# Substitutions in a minibinder against late blight resistance protein-like protein R1A-3

The target was late blight resistance protein-like protein R1A-3 from Forsythieae, or possibly one domain of it.

Target sequence: MSPNTALVSLFIFDSVLDDLMHLINNNSDRIVDVNDQIVMLHEELMLLGSSVTDIAVQQEAGHEDILIRAVDIAYEVEYVINSFPPVWYLTLRLPQLIEKIQLIRMSILEIKNKIYVAGVPRTFKISR

Starting binder sequence: NSRRRKKIEELFKFLREFLSDKHRDKFNELKEEFKSIADDDDDDDEEDYEKLWRKLFELLREIFKDQ

Computed backbone of the complex, before any changes:
């Protein structure tokens, strides 16, 4: 993994986050029924982007798959919102996208915890 | 229109820093497409910029996977 990975991921996530804000600001009447879900998607994607960038900056081998999966979700979000879909489709897709992001964020968090406990195994509580 | 054109300009500037030989021909093809749209006497074809953006974003995703 190269130092460019963090910069590219940051650009990708910032671009999709900007598209989400544009949707919120310029389509409020069309998306009123899913507005809270789009705001949540924006927050979840922002946190995912930060987590991906943190892992990418560390340049540790073995995490390429999770980083690629995270960027693919960002691309999926961009495709869904920029295809200008009907609201019923958003009602169906937004929970799925949010769940995918949350699962990947949890996987990245576990990786970060293992990195910080290098050399000394620790028992971690299963959260929630 | 102005929003998407500016994002495209920023993306081209950004991609120049990370361009590998594998992606160079595609990058140059898209840059010529951008010049063609931009040279059309300030006629902003919002649809053309959106199509170009999608192509560029896909290229960026592929560059990320190769990193």
């Amino acid at each position: 993994m190269s130092p460019n990975t963090a910069l590219v991921s940051l650009f990708i996530f910032d671009s999709v986050l900007d598209d989400l804000m544009h949707l919120i600001n310029n389509n409020s009447d069309r998306i009123v029924d899913v507005n809270d879900q789009i705001v949540m998607l924006h927050e979840e994607l922002m946190l995912l982007g930060s987590s991906v960038t943190d892992i990418a900056v560390q340049q540790e081998a073995g995490h390429e798959d999770i980083l690629i999966r995270a960027v693919d979700i960002a691309y999926e979000v961009e495709y869904v919102i920029n295809s200008f879909p009907p609201v019923w489709y958003l009602t169906l897709r937004l929970p799925q996208l949010i769940e995918k992001i949350q699962l990947i964020r949890m996987s990245i968090l576990e990786i970060k915890n293992k990195i910080y406990v290098a050399g000394v195994p620790r028992t971690f509580k299963i959260s929630r | 229109n102005s929003r998407r054109r500016k994002k495209i300009e920023e993306l081209f500037k950004f991609l120049r820093e990370f361009l590998s030989d594998k992606h160079r021909d595609k990058f140059n093809e898209l840059k010529e497409e951008f010049k063609s749209i931009a040279d059309d006497d300030d006629d902003d074809d919002e649809e053309d910029y959106e199509k170009l953006w999608r192509k560029l974003f896909e290229l960026l995703r592929e560059i990320f996977k190769d990193q």

All the structures here, and every verdict on whether binding rose, fell or held steady, came from computation rather than measurement.

## The binder's tail and third helix

Our first step changed the binder's glutamine 67 to asparagine, and it was predicted to be neutral. At the tail of the binder, Gln67 had formed a hydrogen bond with the target's Ser2. The shorter asparagine only grazed Ser2 and Thr5, which suggests that the bond had been worth little. The starting design remained the running best.

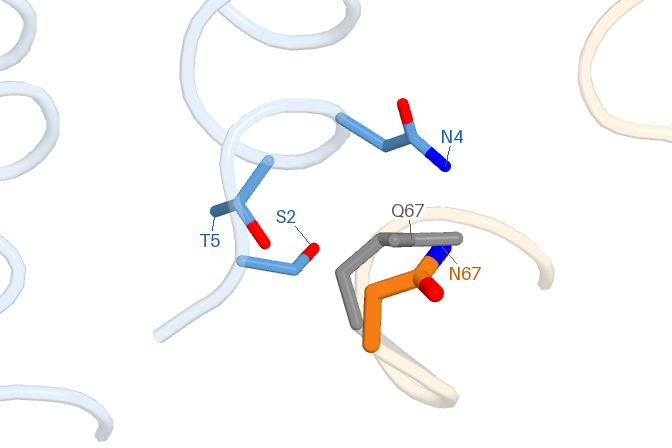
Glutamine 67 to asparagine near the target's Ser2, Asn4 and Thr5, with the old side chain in gray, the new one in orange and target residues in blue. Only one of the repeated predictions is pictured each time, with dashes for its possible hydrogen bonds; the discussion ignores those that don't recur across predictions.

Next came leucine 60 to glutamate, in the binder's third helix, and the modelled interface deteriorated sharply. Leu60 had rested against the target's Val8, Phe11 and Ile12, whereas the variant could not be placed reliably on the target. Burying a carboxylate among such nonpolar side chains means giving up its water with little in return, and that was the likely problem.

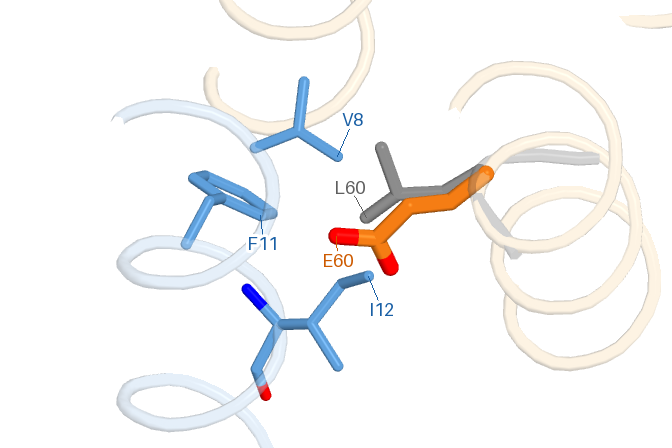
Leucine 60 to glutamate, overlaid on the earlier design's pose, with the target's Val8, Phe11 and Ile12.

One helical turn away, phenylalanine 57 to threonine was predicted to be deleterious. The binder's aromatic ring had stretched across the target's Ile12, Val16, Tyr75 and Glu78. With threonine, the binding arrangement became uncertain. Presumably so small a side chain could not cover that broad patch.

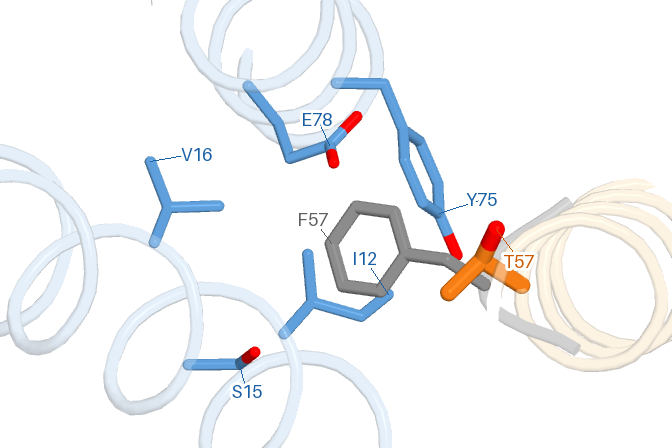
Phenylalanine 57 to threonine, with the target's Ile12, Ser15, Val16, Tyr75 and Glu78.

Earlier in the same helix, glutamate 50 to arginine was expected to help. Glu50 had made no lasting contact with the target, while the longer arginine lay against the target's Asn82. Reversing the charge may also have suited a target face that carries acidic residues such as Glu78. We carried Arg50 forward in the new running best.

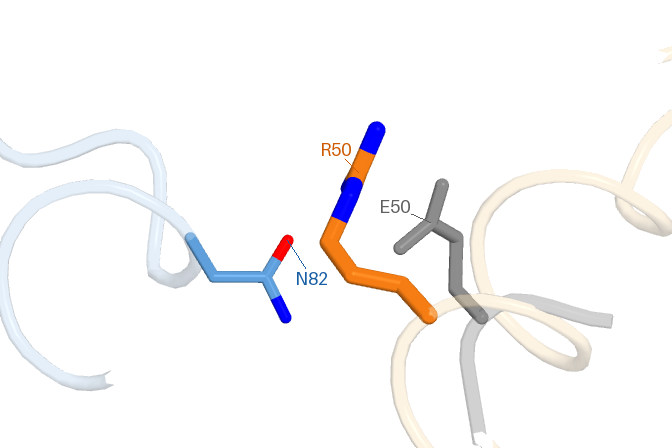
Glutamate 50 to arginine, with the target's Asn82.

## Around the target's aspartates and Tyr75

In the binder's first helix, the substitution of lysine 7 to leucine decreased predicted affinity by a large margin. Lys7 had formed salt bridges with the target's Asp18 and Asp19, along with a hydrogen bond to the backbone of Ser15. Leucine can do none of that, and the model no longer settled on a dependable complex.

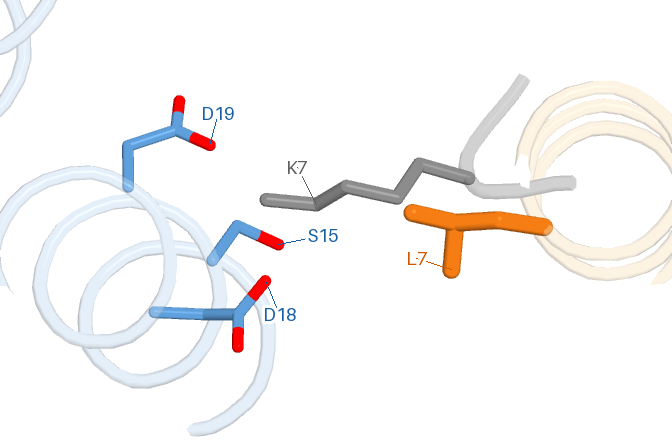
Lysine 7 to leucine, overlaid on the earlier design's pose, with the target's Ser15, Asp18 and Asp19.

At the same position, lysine 7 to methionine was predicted to be strongly deleterious. Once more, the binder's placement was left in doubt. Methionine is long, flexible and unbranched, much like lysine, but it has no charge to offer the target's aspartates. Taken with the leucine result, this pointed to the charged amino group as the part that mattered.

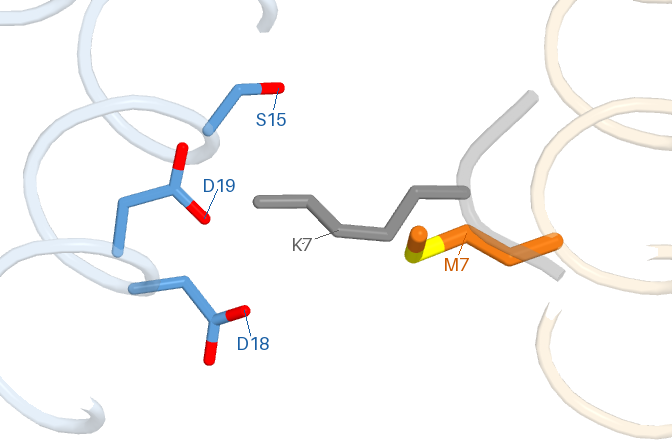
Lysine 7 to methionine, overlaid on the earlier design's pose, with the target's Ser15, Asp18 and Asp19.

Back in the third helix, arginine 61 to serine was expected to hurt. The binder's Arg61 had done two jobs, pairing its charge with the target's Asp72 and leaning against Tyr75. Serine kept no consistent contact with the target, probably because it was too short to reach either partner.

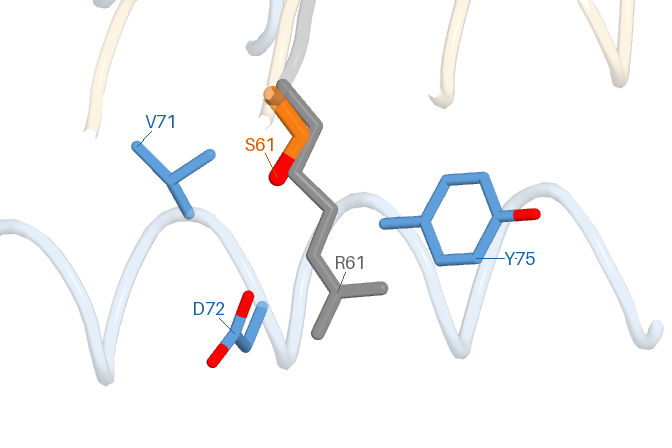
Arginine 61 to serine, with the target's Val71, Asp72 and Tyr75.

With phenylalanine 57 to isoleucine, the modelled interface deteriorated. Isoleucine still touched the target's Tyr75, but it gave up Ile12, Val16 and Glu78. Nearby, the binder's Leu60 lost contact with the target's Phe11, and the binder's Phe64 lost Val71. So being hydrophobic was apparently not enough here. Both isoleucine and threonine lack the breadth of the ring, and both branch close to the backbone, which helices tend to dislike.

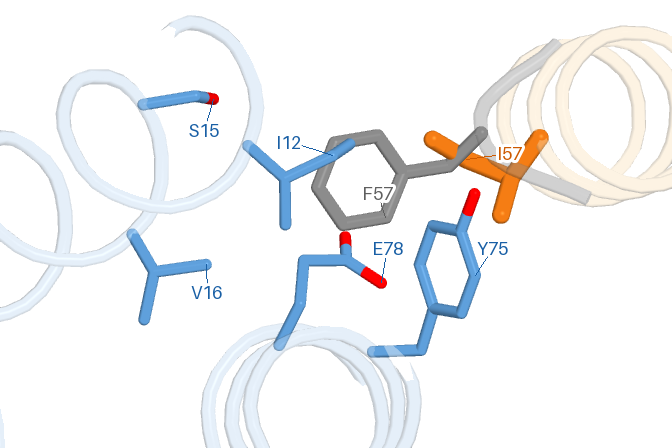
Phenylalanine 57 to isoleucine, with the target's Ile12, Ser15, Val16, Tyr75 and Glu78.

The following step, arginine 61 to asparagine, brought a steep decrease in predicted affinity. Where arginine had engaged the target's Asp72 and Tyr75, this variant yielded no trustworthy binding geometry. Like serine, asparagine is polar but short and uncharged, so the position seemed to need reach, positive charge or both. The contacts did not explain why asparagine fared worse than serine.

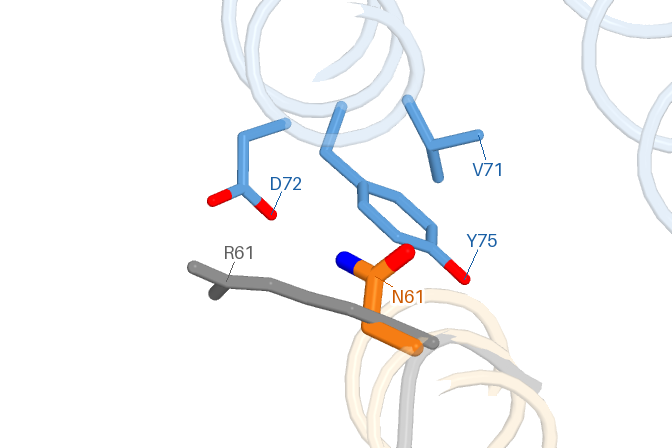
Arginine 61 to asparagine, overlaid on the earlier design's pose, with the target's Val71, Asp72 and Tyr75.

## Along the binder's first helix

The substitution of glutamate 17 to serine was predicted to be deleterious. Neither side chain held a contact with the target, and the variant even gained a salt bridge elsewhere, between the binder's Arg54 and the target's Glu78. The contacts therefore did not account for the result. Serine may have made the binder's own helix less stable, but that is only a guess.

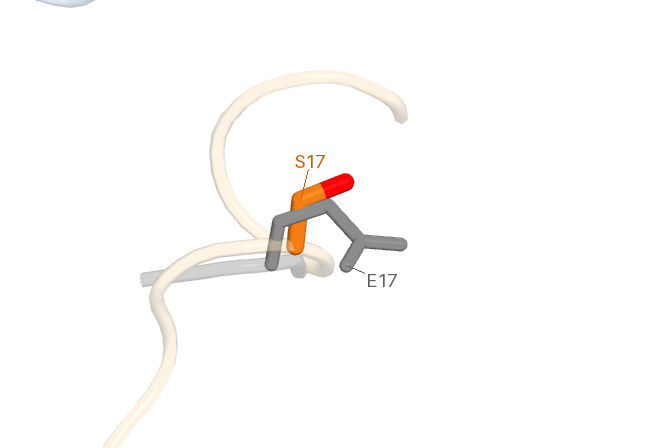
Glutamate 17 to serine, with no target residue near enough to be drawn.

Near the start of that helix we had arginine 3 to tyrosine, and the modelled interface improved greatly. Arg3 had formed salt bridges with the target's Asp18 and Asp19, hydrogen-bonded to the backbone of Asp18 and rested on His22. Tyrosine kept the His22 contact and hydrogen-bonded to the backbones of both aspartates and to the side chain of Asp19. A rigid ring bearing a hydroxyl may have fitted this spot better than a flexible charged chain.

The rest of the interface adjusted too. The binder's Arg50 gained a backbone hydrogen bond to the target's Asn82, and the binder's Phe57 and Glu58 picked up contacts with Ser15 and Tyr75, respectively. Meanwhile, the binder's Arg4 lost a salt bridge to the target's Glu78, and Lys7 let go of Asp19 and the Ser15 backbone. Even with these losses, the design with Tyr3 and Arg50 became the running best.

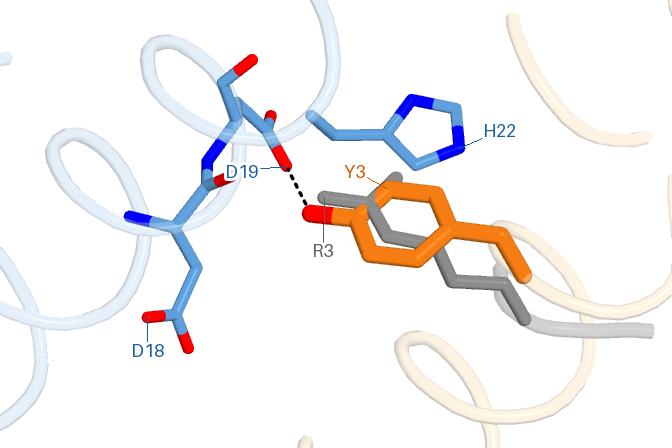
Arginine 3 to tyrosine, with the target's Asp18, Asp19 and His22.

Further along, phenylalanine 14 to tyrosine was expected to hurt. The binder's Phe14 had sat against the target's Val8 and Phe11. Tyrosine stayed on Phe11 and formed hydrogen bonds to the backbone of Leu7 and Val8, but the nonpolar contact with Val8 disappeared. Backbone groups within a helix usually have hydrogen-bond partners already, so the new bonds may not have repaid the cost of burying a hydroxyl.

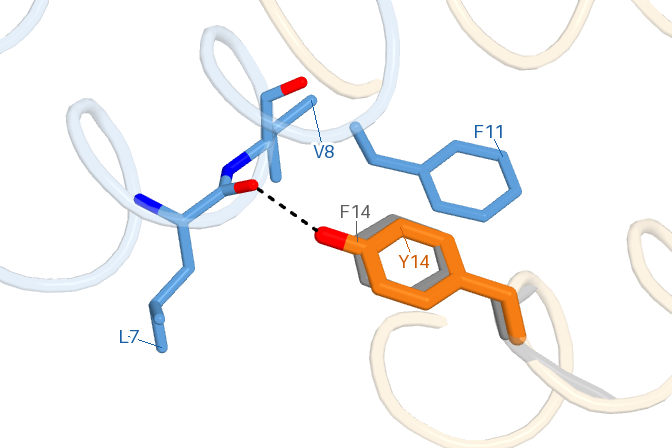
Phenylalanine 14 to tyrosine, with the target's Leu7, Val8 and Phe11.

## The middle of the third helix

With arginine 54 to methionine, predicted affinity increased. The binder's Arg54 had touched only the target's Tyr79, whereas methionine settled against Tyr75, Glu78, Tyr79 and Asn82. Its flexible, sulfur-containing chain is well suited to aromatic rings, and the wider contact was the likely source of the gain. Met54 joined Tyr3 and Arg50 in the running best.

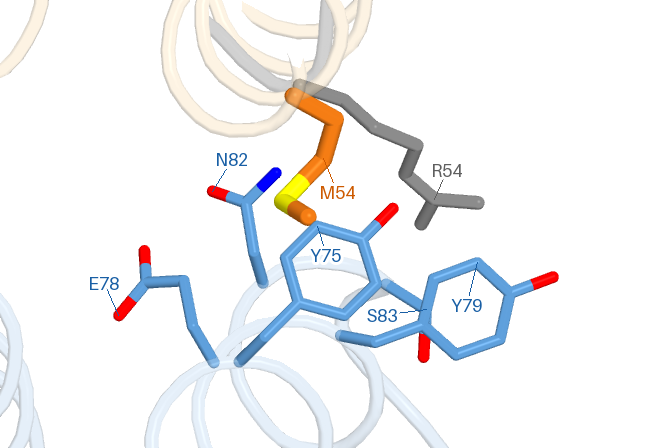
Arginine 54 to methionine, with the target's Tyr75, Glu78, Tyr79, Asn82 and Ser83.

Two residues along, leucine 56 to valine was predicted to be neutral. Neither leucine nor valine engaged the target in any sustained way, and the binder seemed to tolerate a smaller nonpolar residue there. The running best kept Leu56.

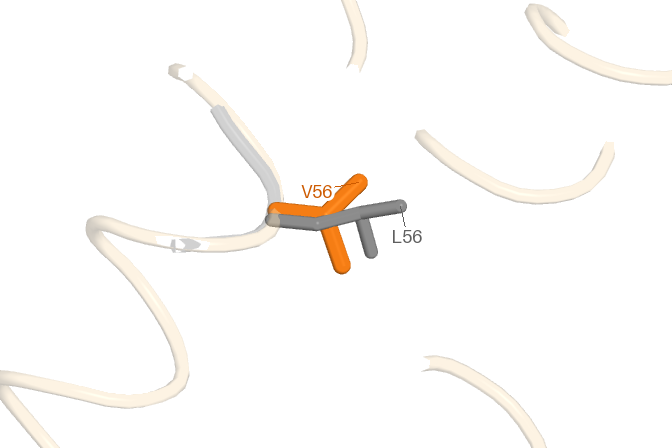
Leucine 56 to valine, with no target residue near enough to be drawn.

## Across the target's N-terminal stretch

The substitution of phenylalanine 18 to tyrosine left predicted affinity about the same. In this binder position, either ring lay against the target's Asn4, Leu7 and Val8. The hydroxyl found no hydrogen-bond partner on the target, but unlike the one at position 14 it displaced no contact. Phe18 stayed.

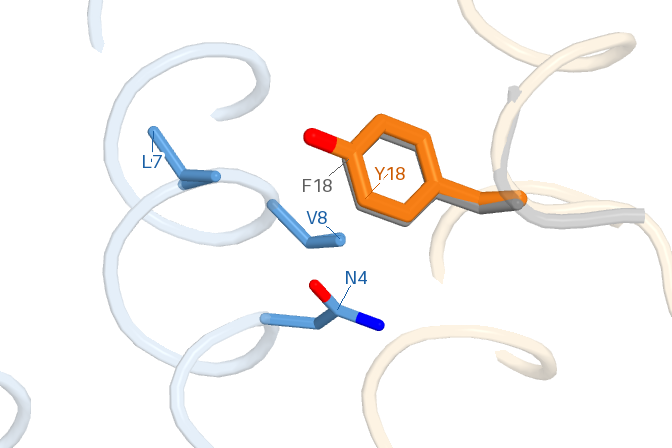
Phenylalanine 18 to tyrosine, with the target's Asn4, Leu7 and Val8.

At the binder's tail, glutamine 67 to leucine was expected to make little difference. In the running best, Gln67 had hydrogen-bonded to the target's Ser2 and Asn4 and touched Asn4 and Thr5. Leucine traded those bonds for simple contact with Asn4 and Val8. Together with the asparagine result, this suggested a forgiving position, and the glutamine was retained.

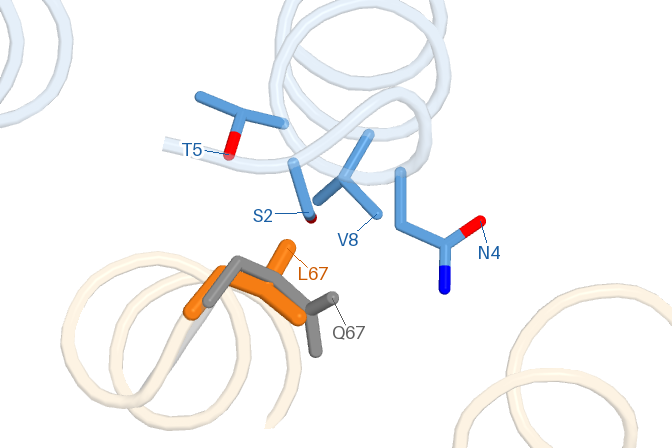
Glutamine 67 to leucine, with the target's Ser2, Asn4, Thr5 and Val8.

For lysine 7 to glutamate, the modelled interface deteriorated severely. The binder's Lys7 had still held a salt bridge to the target's Asp18, and glutamate made no stable contact in its place. The binder's Tyr3 also lost its hydrogen bonds to the backbone of Asp18 and Asp19. Repulsion from the aspartates probably contributed, though leucine and methionine had already suggested that simply losing the positive charge was costly.

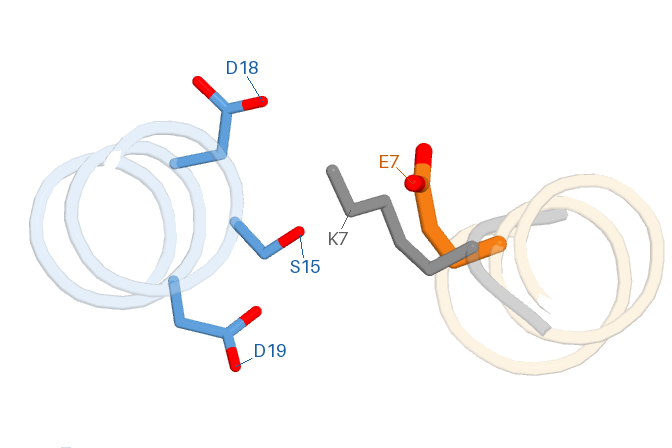
Lysine 7 to glutamate, with the target's Ser15, Asp18 and Asp19.

Phenylalanine 14 to tyrosine then came up again, now with Met54 in the binder, and it was predicted to be deleterious. As before, tyrosine kept the target's Phe11 and exchanged the nonpolar contact with Val8 for hydrogen bonds to the backbone of Leu7 and Val8. The repeat supported the idea that this site preferred a ring without a hydroxyl.

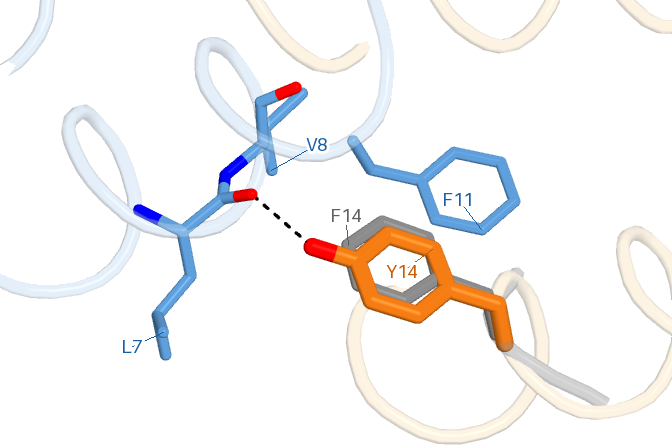
Phenylalanine 14 to tyrosine in the Met54 design, with the target's Leu7, Val8 and Phe11.

## The interface as a whole

The best design overall carried arginine 3 to tyrosine, glutamate 50 to arginine and arginine 54 to methionine. Its interface was modelled with confidence, and its predicted binding was much better than that of the starting design.

Final binder sequence: NSYRRKKIEELFKFLREFLSDKHRDKFNELKEEFKSIADDDDDDDEEDYRKLWMKLFELLREIFKDQ

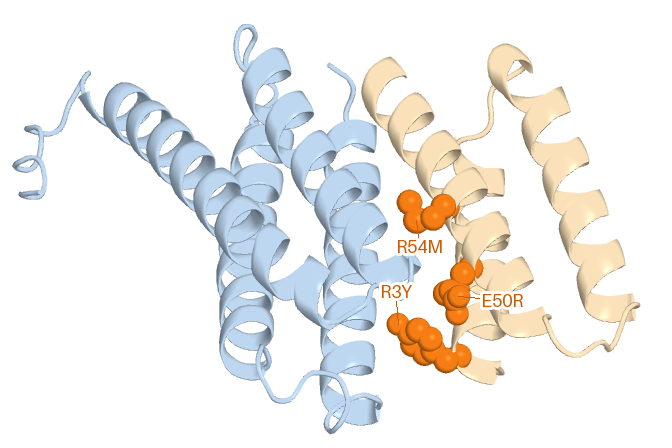
The whole final complex, with the target in pale blue, the binder in pale orange and the side chains that differ from the start as orange spheres.

So what did this target want from a binder? The predictions favored a nonpolar core over the target's Val8, Phe11, Ile12 and Val16, with phenylalanine at binder positions 14 and 57 and leucine at 60. The binder's Leu11, Trp53 and Phe64 also lay in this core, although no step tested them.

Around the core, the predictions favored long, positively charged binder residues: Lys7 facing the target's Asp18, Arg61 facing Asp72, and Arg50 beside Asn82. Charge was not the preference everywhere, since tyrosine at binder position 3 outdid arginine by the target's Asp18, Asp19 and His22, as did methionine at 54 by Tyr75 and Tyr79. Binder positions 18, 56 and 67 tolerated the replacements tried.

The predictions argued against an acid at binder position 60, a hydroxyl on the ring at 14, small branched residues at 57, short neutral ones at 61, and any loss of the positive charge at 7. They also disfavored serine at 17, although that position had no clear partner on the target.